Client: The target is a MIP18 family-like domain-containing protein from unclassified Candidatus Omnitrophota.

Target sequence: MPTREEVIEAVKQVYDPEIPVNVYDLGLIYEINVQGQKVVLKMTLTSQGCPSARELPDMVRTRIAVLPNVQDVDVQLVWDPAWNPSMISPQGKQILKLEDEY

Starting nanobody, numbered sequentially: QVQLVESGGGLVQAGGSLRLSCAASGFIDNPVNLAWYRQAPGKEREWVAAITPALGLIRYADSVKGRFTISRDNAKNTVYLQMNSLKPEDTAVYYCNVMELISPSETYDYWGQGTQVTVSA

In silico complex, binder last:
């Protein structure tokens, strides 16, 4: 069965199309639940109106699905809580040159 | 080869205003971050203000909040810094910086040559 850590490393391979930060470090992943060989993941986007980012859930699903012990992946796009910049990891903030307040 | 050129610096009395401009000599396709930095004599370069367009973020250093405004004009490919209520402590060379997205995980930073701002008492 896949580990949570293996799922996280797979998700880190997926980048936002306009921001040089992977979706995990950008704070877009809200839940990772490993249920045997099934992975259920809840994620969001930086805004609801960004058409180029709407392919991210499928990209995440694809990257998790290639893990050797995964048989099913359910990626759920959620909007609550709304994403905000404080959710960006320290590494992501450094890449984006976010100083103070975030 | 894109170059950034700052303008609008000069000498101004405390309490005065200046507007800095940063023009790119060519097209920058995917700006991730647009920023102003400054460096006073004998000090390290410090961040002043930034725009992160894809996130809708505009940020300011605490020392300039409420006095400075960063803005962008895509039609002219220009970044601005409106500086109001200037203090002698704002005296520095001001540098424009643009971070361009080259590939999903790679960026390139463009820097201007700087423009001098001097605020007299």
């Amino acid at each position: 069965m896949p580990t949570r850590e293996e799922v996280i490393e797979a998700v880190k391979q997926v980048y936002d199309p306009e921001i040089p930060v992977n979706v995990y470090d950008l704070g877009l992943i809200y839940e990772i639940n490993v249920q045997g060989q099934k992975v259920v993941l809840k994620m969001t986007l930086t805004s609801q109106g960004c058409p180029s980012a709407r392919e991210l859930p499928d990209m995440v699903r694809t990257r998790i699905a290639v893990l050797p012990n995964v048989q099913d992946v359910d990626v759920q796009l959620v909007w609550d809580p709304a994403w905000n910049p404080s959710m960006i990891s320290p590494q992501g903030k450094q890449i984006l040159k976010l100083e103070d307040e975030y | 080869q894109v170059q950034l050129v700052e303008s609008g610096g000069g000498l101004v009395q405390a309490g005065g205003s200046l507007r800095l401009s940063c023009a790119a000599s060519g097209f920058i396709d995917n700006p991730v971050n647009l920023a102003w930095y400054r460096q006073a004599p004998g000090k390290e370069r410090e961040w002043v203000a930034a725009i992160t367009p894809a996130l809708g973020l505009i940020r300011y250093a605490d020392s300039v909040k409420g006095r400075f405004t960063i803005s962008r004009d895509n039609a002219k490919n220009t970044v601005y810094l409106q500086m109001n209520s200037l203090k002698p402590e704002d005296t520095a060379v001001y540098y424009c910086n643009v971070m361009e997205l080259i590939s999903p995980s790679e960026t390139y930073d463009y820097w201007g040559q700087g423009t001098q701002v001097t605020v007299s008492a």

Consultant: All structures and binding effects here are computed, not measured.

Client: What happens with N to D at position 33 and P to V at position 104 of the nanobody?

Consultant: Predicted affinity falls sharply. In the starting design, our template, N33 in CDR1 grazes target L96 and K97, while P104 in CDR3 rests against target Y15. The variant has no reliable pose, so the cause is unclear.

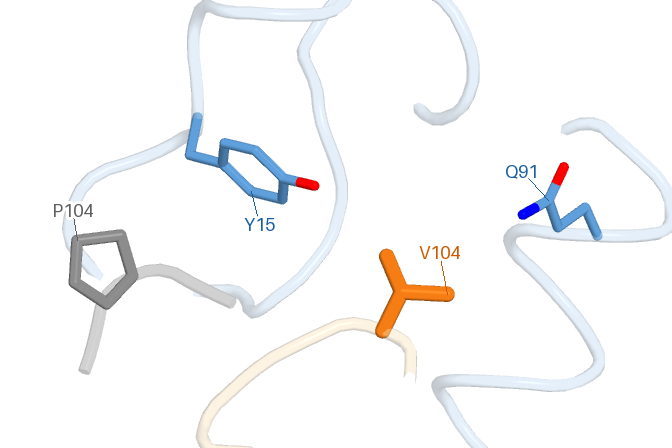
P to V at position 104, overlaid on the template pose near target Y15 and Q91, with the old side chain gray, the new orange and the target blue. Dashes in these pictures mark polar contacts in a single prediction; the text goes by what most predictions agree on, which may be fewer bonds.

Client: And L to Y at position 57, with P to M at position 104?

Consultant: Predicted affinity is much lower. L57 in CDR2 lies against target P85, L98 and Y102. Tyrosine may be too bulky there, or losing the rigid proline may matter, but the pose is too uncertain to tell.

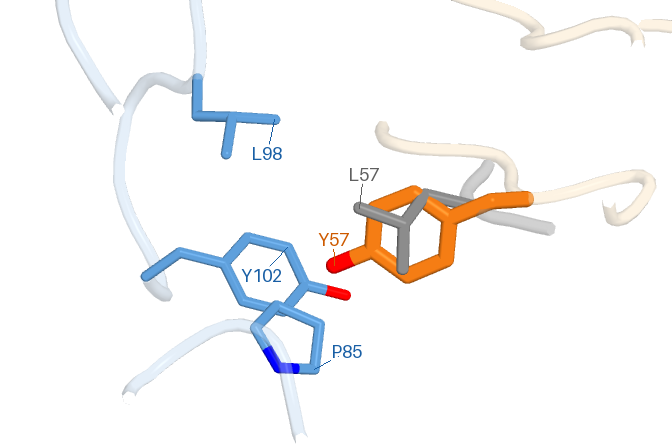
L to Y at position 57, overlaid on the template pose near target P85, L98 and Y102.

Client: What about N to S at position 33 and L to M at position 57?

Consultant: Predicted affinity decreases steeply. Methionine keeps position 57 hydrophobic and serine replaces a marginal contact, yet no dependable pose emerges. The old contacts don't explain this.

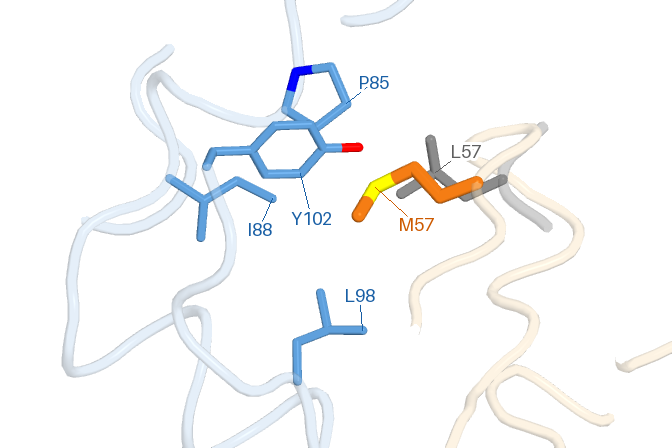
L to M at position 57, near target P85, I88, L98 and Y102.

Client: D to S at position 29, and L to R at position 101?

Consultant: Predicted affinity rises, making this the template. Binder L101 in CDR3 touched target E18 and P20. Arginine keeps the P20 contact and hydrogen-bonds to the backbone of target D16 and P17. That probably drives the gain, since position 29 makes no lasting contact before or after.

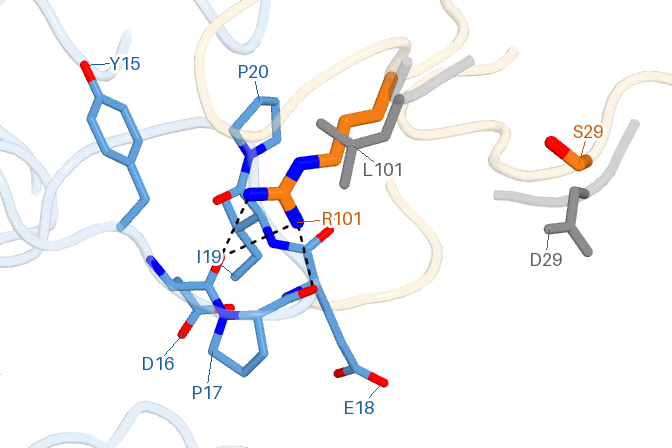
L to R at position 101 and D to S at position 29, with target Y15 through P20.

Client: A to Y at position 54, plus N to E at position 97?

Consultant: There is a large fall in predicted affinity, and no trustworthy pose. Binder A54 sits against target I19, and binder N97 hydrogen-bonds to target K97. Tyrosine might crowd the alanine's site, though either substitution could be responsible.

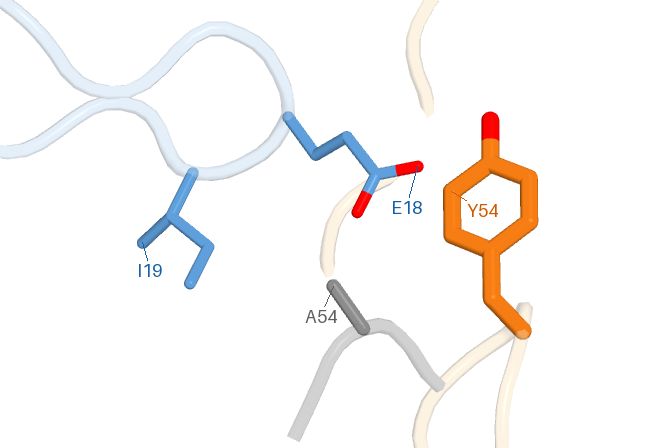
A to Y at position 54, overlaid on the template pose near target E18 and I19.

Client: How about P to I at position 31 and N to R at position 33?

Consultant: Predicted affinity increases, and both carry forward. Position 31 still has no stable contact. Where asparagine only grazed, R33 lies along target K97 and forms a salt bridge with target E101. That may outweigh the nearby like charge and the hydrogen bonds that binder R59 and N97 lose to K97.

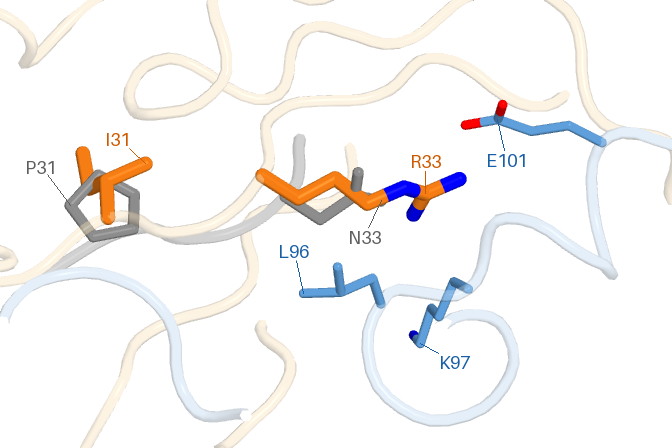
N to R at position 33 and P to I at position 31, with target L96, K97 and E101.

Client: R to S at position 33, with S to E at position 105?

Consultant: Predicted affinity is far lower. Position 105 still touches target Y15, but the short S33 gives up target K97 and E101. Binder R59 takes up a salt bridge with E101, apparently without compensating.

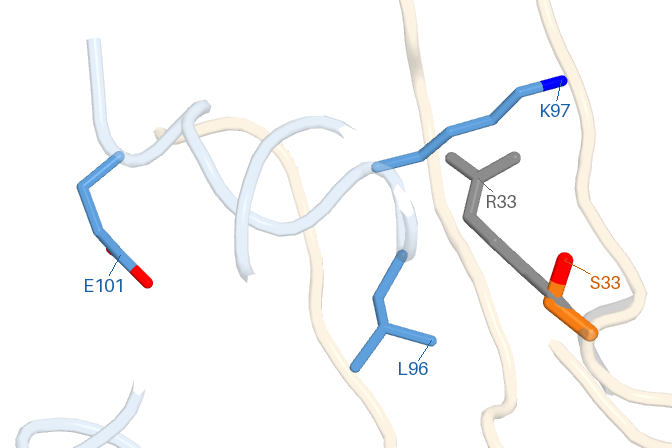
R to S at position 33, near target L96, K97 and E101.

Client: R to T at position 33, and R to Q at position 101?

Consultant: Predicted affinity decreases. T33 trades the salt bridge for a hydrogen bond to target L96's backbone. Binder Q101 keeps target P20 but loses the backbone bonds to D16 and P17, perhaps because glutamine is shorter.

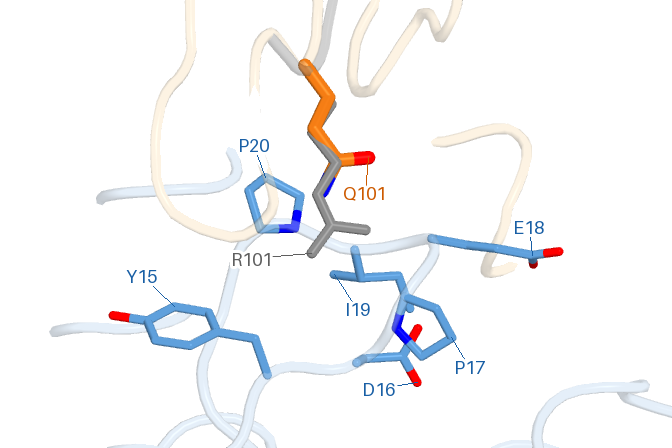
R to Q at position 101, near target Y15 through P20.

Client: T to Y at position 52, together with R to Y at position 59?

Consultant: Predicted affinity is higher, so this becomes the template. In CDR2, T52 had no persistent contact. Y52 nestles against target L96, L98 and E101, hydrogen-bonding to L96's backbone and to E101. Y59 adds target L98 to arginine's E101 contact, and framework W47 gains a hydrogen bond to E101. Rings with polar tips plausibly suit this mix of leucines and an acid.

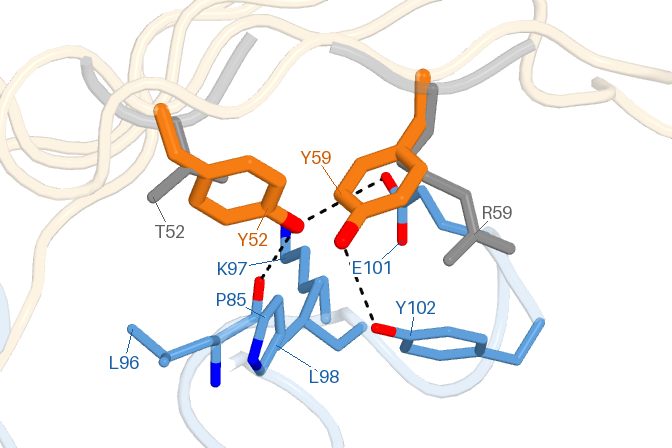
T to Y at position 52 and R to Y at position 59, near target L96, L98 and E101.

Client: R to I at position 33, and Y to W at position 52?

Consultant: Predicted affinity falls a long way, and the pose moves. I33 touches target K97 but cannot form a salt bridge. W52 keeps the L96 backbone bond and L98 contact but, lacking a hydroxyl, loses target E101.

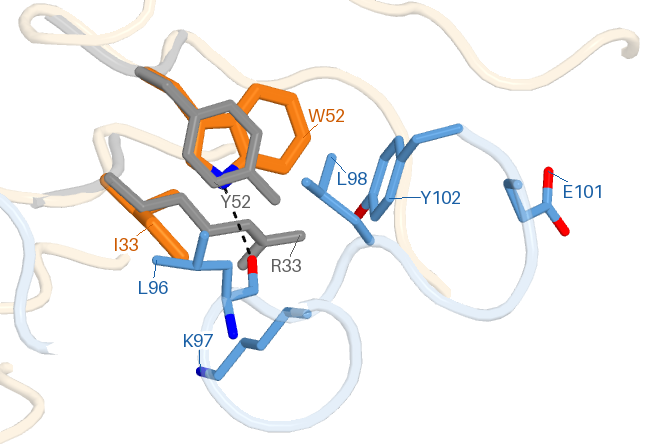
Y to W at position 52 and R to I at position 33, near target L96, K97 and E101.

Client: Y to Q at position 52, with L to F at position 55?

Consultant: A steep decrease in predicted affinity follows, with no credible pose. Glutamine removes the ring beside the target's leucines, while phenylalanine may overfill L55's place among target I19, T46 and W83.

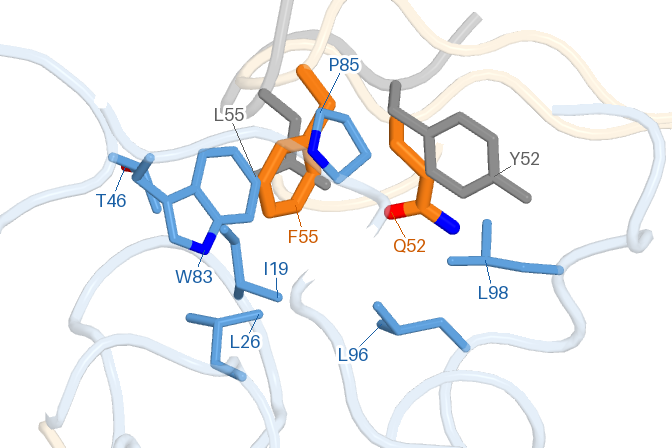
L to F at position 55 and Y to Q at position 52, near target I19, W83 and L96.

Client: N to G at position 30, and Y to W at position 52?

Consultant: Predicted affinity is much lower. N30 only brushed target P17 and E18, and glycine loses that. W52 again lets go of target E101, while binder W47 and Y59 also lose interactions with it, making tryptophan the likelier cause.

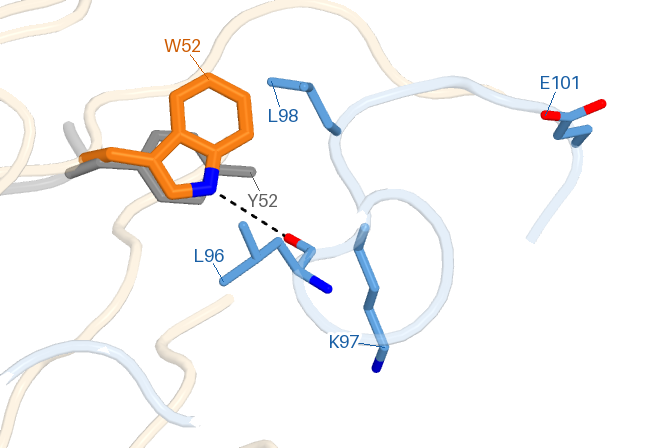
Y to W at position 52, near target L96, K97, L98 and E101.

Client: Y to W at position 52, with R to L at position 101?

Consultant: Predicted affinity decreases greatly, and the pose is unreliable. Leucine cannot supply arginine's hydrogen bonds to target D16 and P17, and tyrosine's hydroxyl is gone too, so both patches may suffer.

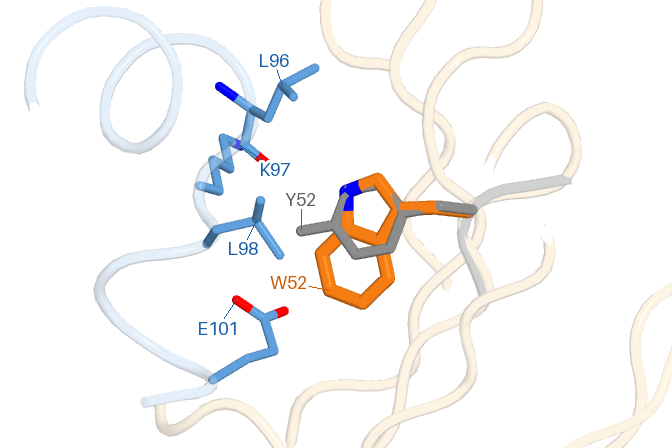
Y to W at position 52, overlaid on the template pose near target L96, L98 and E101.

Client: R to S at position 33, and Y to R at position 59?

Consultant: Predicted affinity falls. S33 loses touch with the target. R59 keeps target L98 and forms a salt bridge with E101, but binder W47 and Y52 lose their hydrogen bonds to that glutamate. Relocating the charge seems an incomplete replacement.

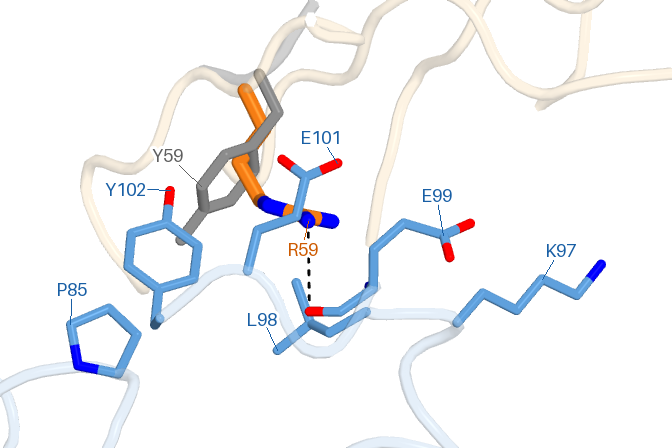
Y to R at position 59, near target L98 and E101.

Client: M to L at position 99, plus R to I at position 101?

Consultant: Predicted affinity is far lower. Binder L99 keeps target K97 but loses L96. Binder I101 touches target P20 and I95 without arginine's backbone bonds. The nanobody shifts, and R33's salt bridge disappears too.

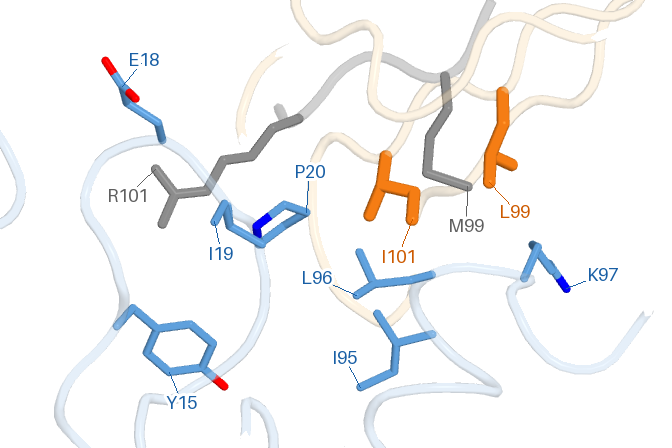
R to I at position 101 and M to L at position 99, near target P20, I95 and K97.

Client: R to I at position 33, with R to N at position 101?

Consultant: Predicted affinity falls sharply. I33 retains only target K97, and binder N101 only target P20. Both arginines' polar links vanish, along with the W47 and Y52 hydrogen bonds to target E101, suggesting that shorter, neutral side chains cannot sustain the network.

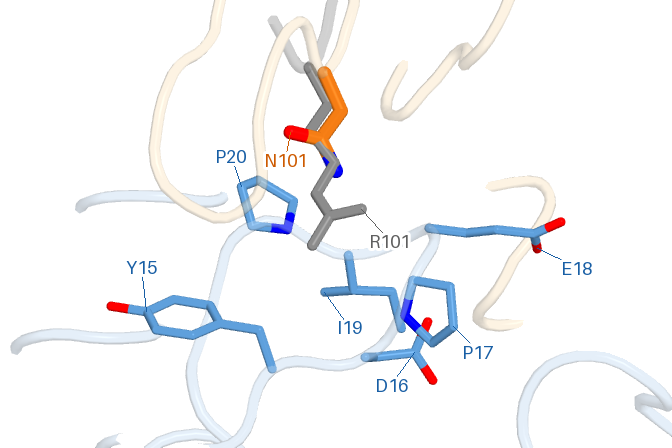
R to N at position 101, near target Y15 through P20.

Client: E to N at position 106, and D to F at position 109?

Consultant: Predicted affinity decreases heavily, leaving no convincing pose. In CDR3, E106 has no lasting contact, whereas D109 forms a salt bridge with target K97. Removing that charge is the likelier problem.

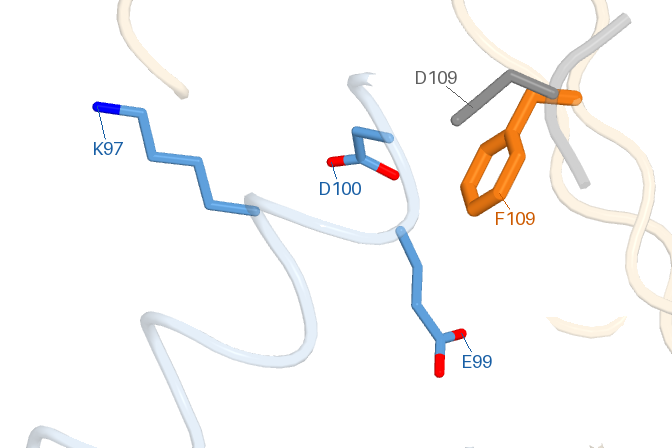
D to F at position 109, near target K97, E99 and D100.

Client: R to W at position 33, with D to Q at position 109?

Consultant: Predicted affinity is much lower, again with an uncertain pose. Neutral replacements cannot make the salt bridges to target E101 and K97, though their separate effects are unknown.

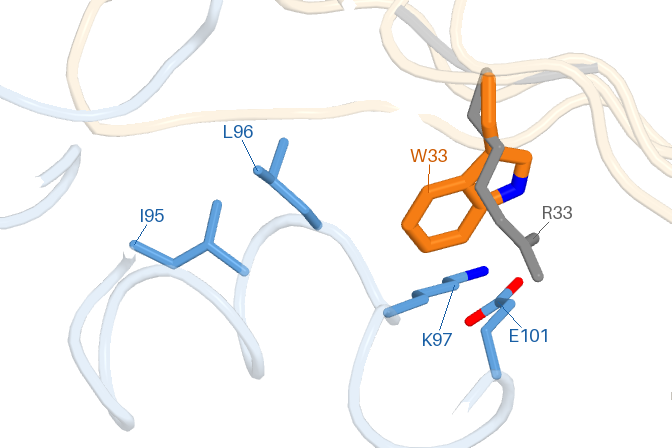
R to W at position 33, overlaid on the template pose near target K97 and E101.

Client: Which design is best overall?

Consultant: The template carrying S29, I31, R33, Y52, Y59 and R101. Its predicted affinity is far higher than the start's, and its interface is modelled with confidence.

Final sequence: QVQLVESGGGLVQAGGSLRLSCAASGFISNIVRLAWYRQAPGKEREWVAAIYPALGLIYYADSVKGRFTISRDNAKNTVYLQMNSLKPEDTAVYYCNVMERISPSETYDYWGQGTQVTVSA

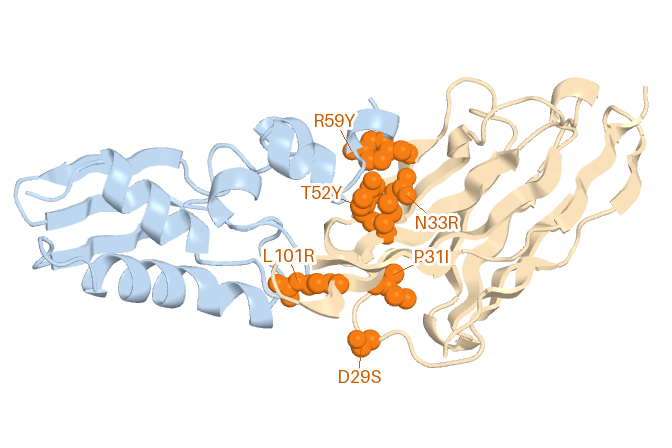
The final complex, with the target pale blue, the binder pale orange and substituted side chains as orange spheres.

Client: What does this target want from a binder?

Consultant: The predictions favor gripping two patches. At the target's Y15 to P20 loop, they favor a long hydrogen-bond donor, binder R101, flanked by small A54 and hydrophobic L55. Around target L96 to E101, they favor tyrosines at binder positions 52 and 59 against the leucines, R33 and W47 engaging E101, and acidic D109 pairing with K97.

They argue against swapping either arginine for a neutral residue, putting tryptophan at 52 or removing the charge at 109. More tentatively, keep L57 and P104 and avoid extra bulk at 54 and 55. Substitutions always came in pairs, so each position's role remains an inference.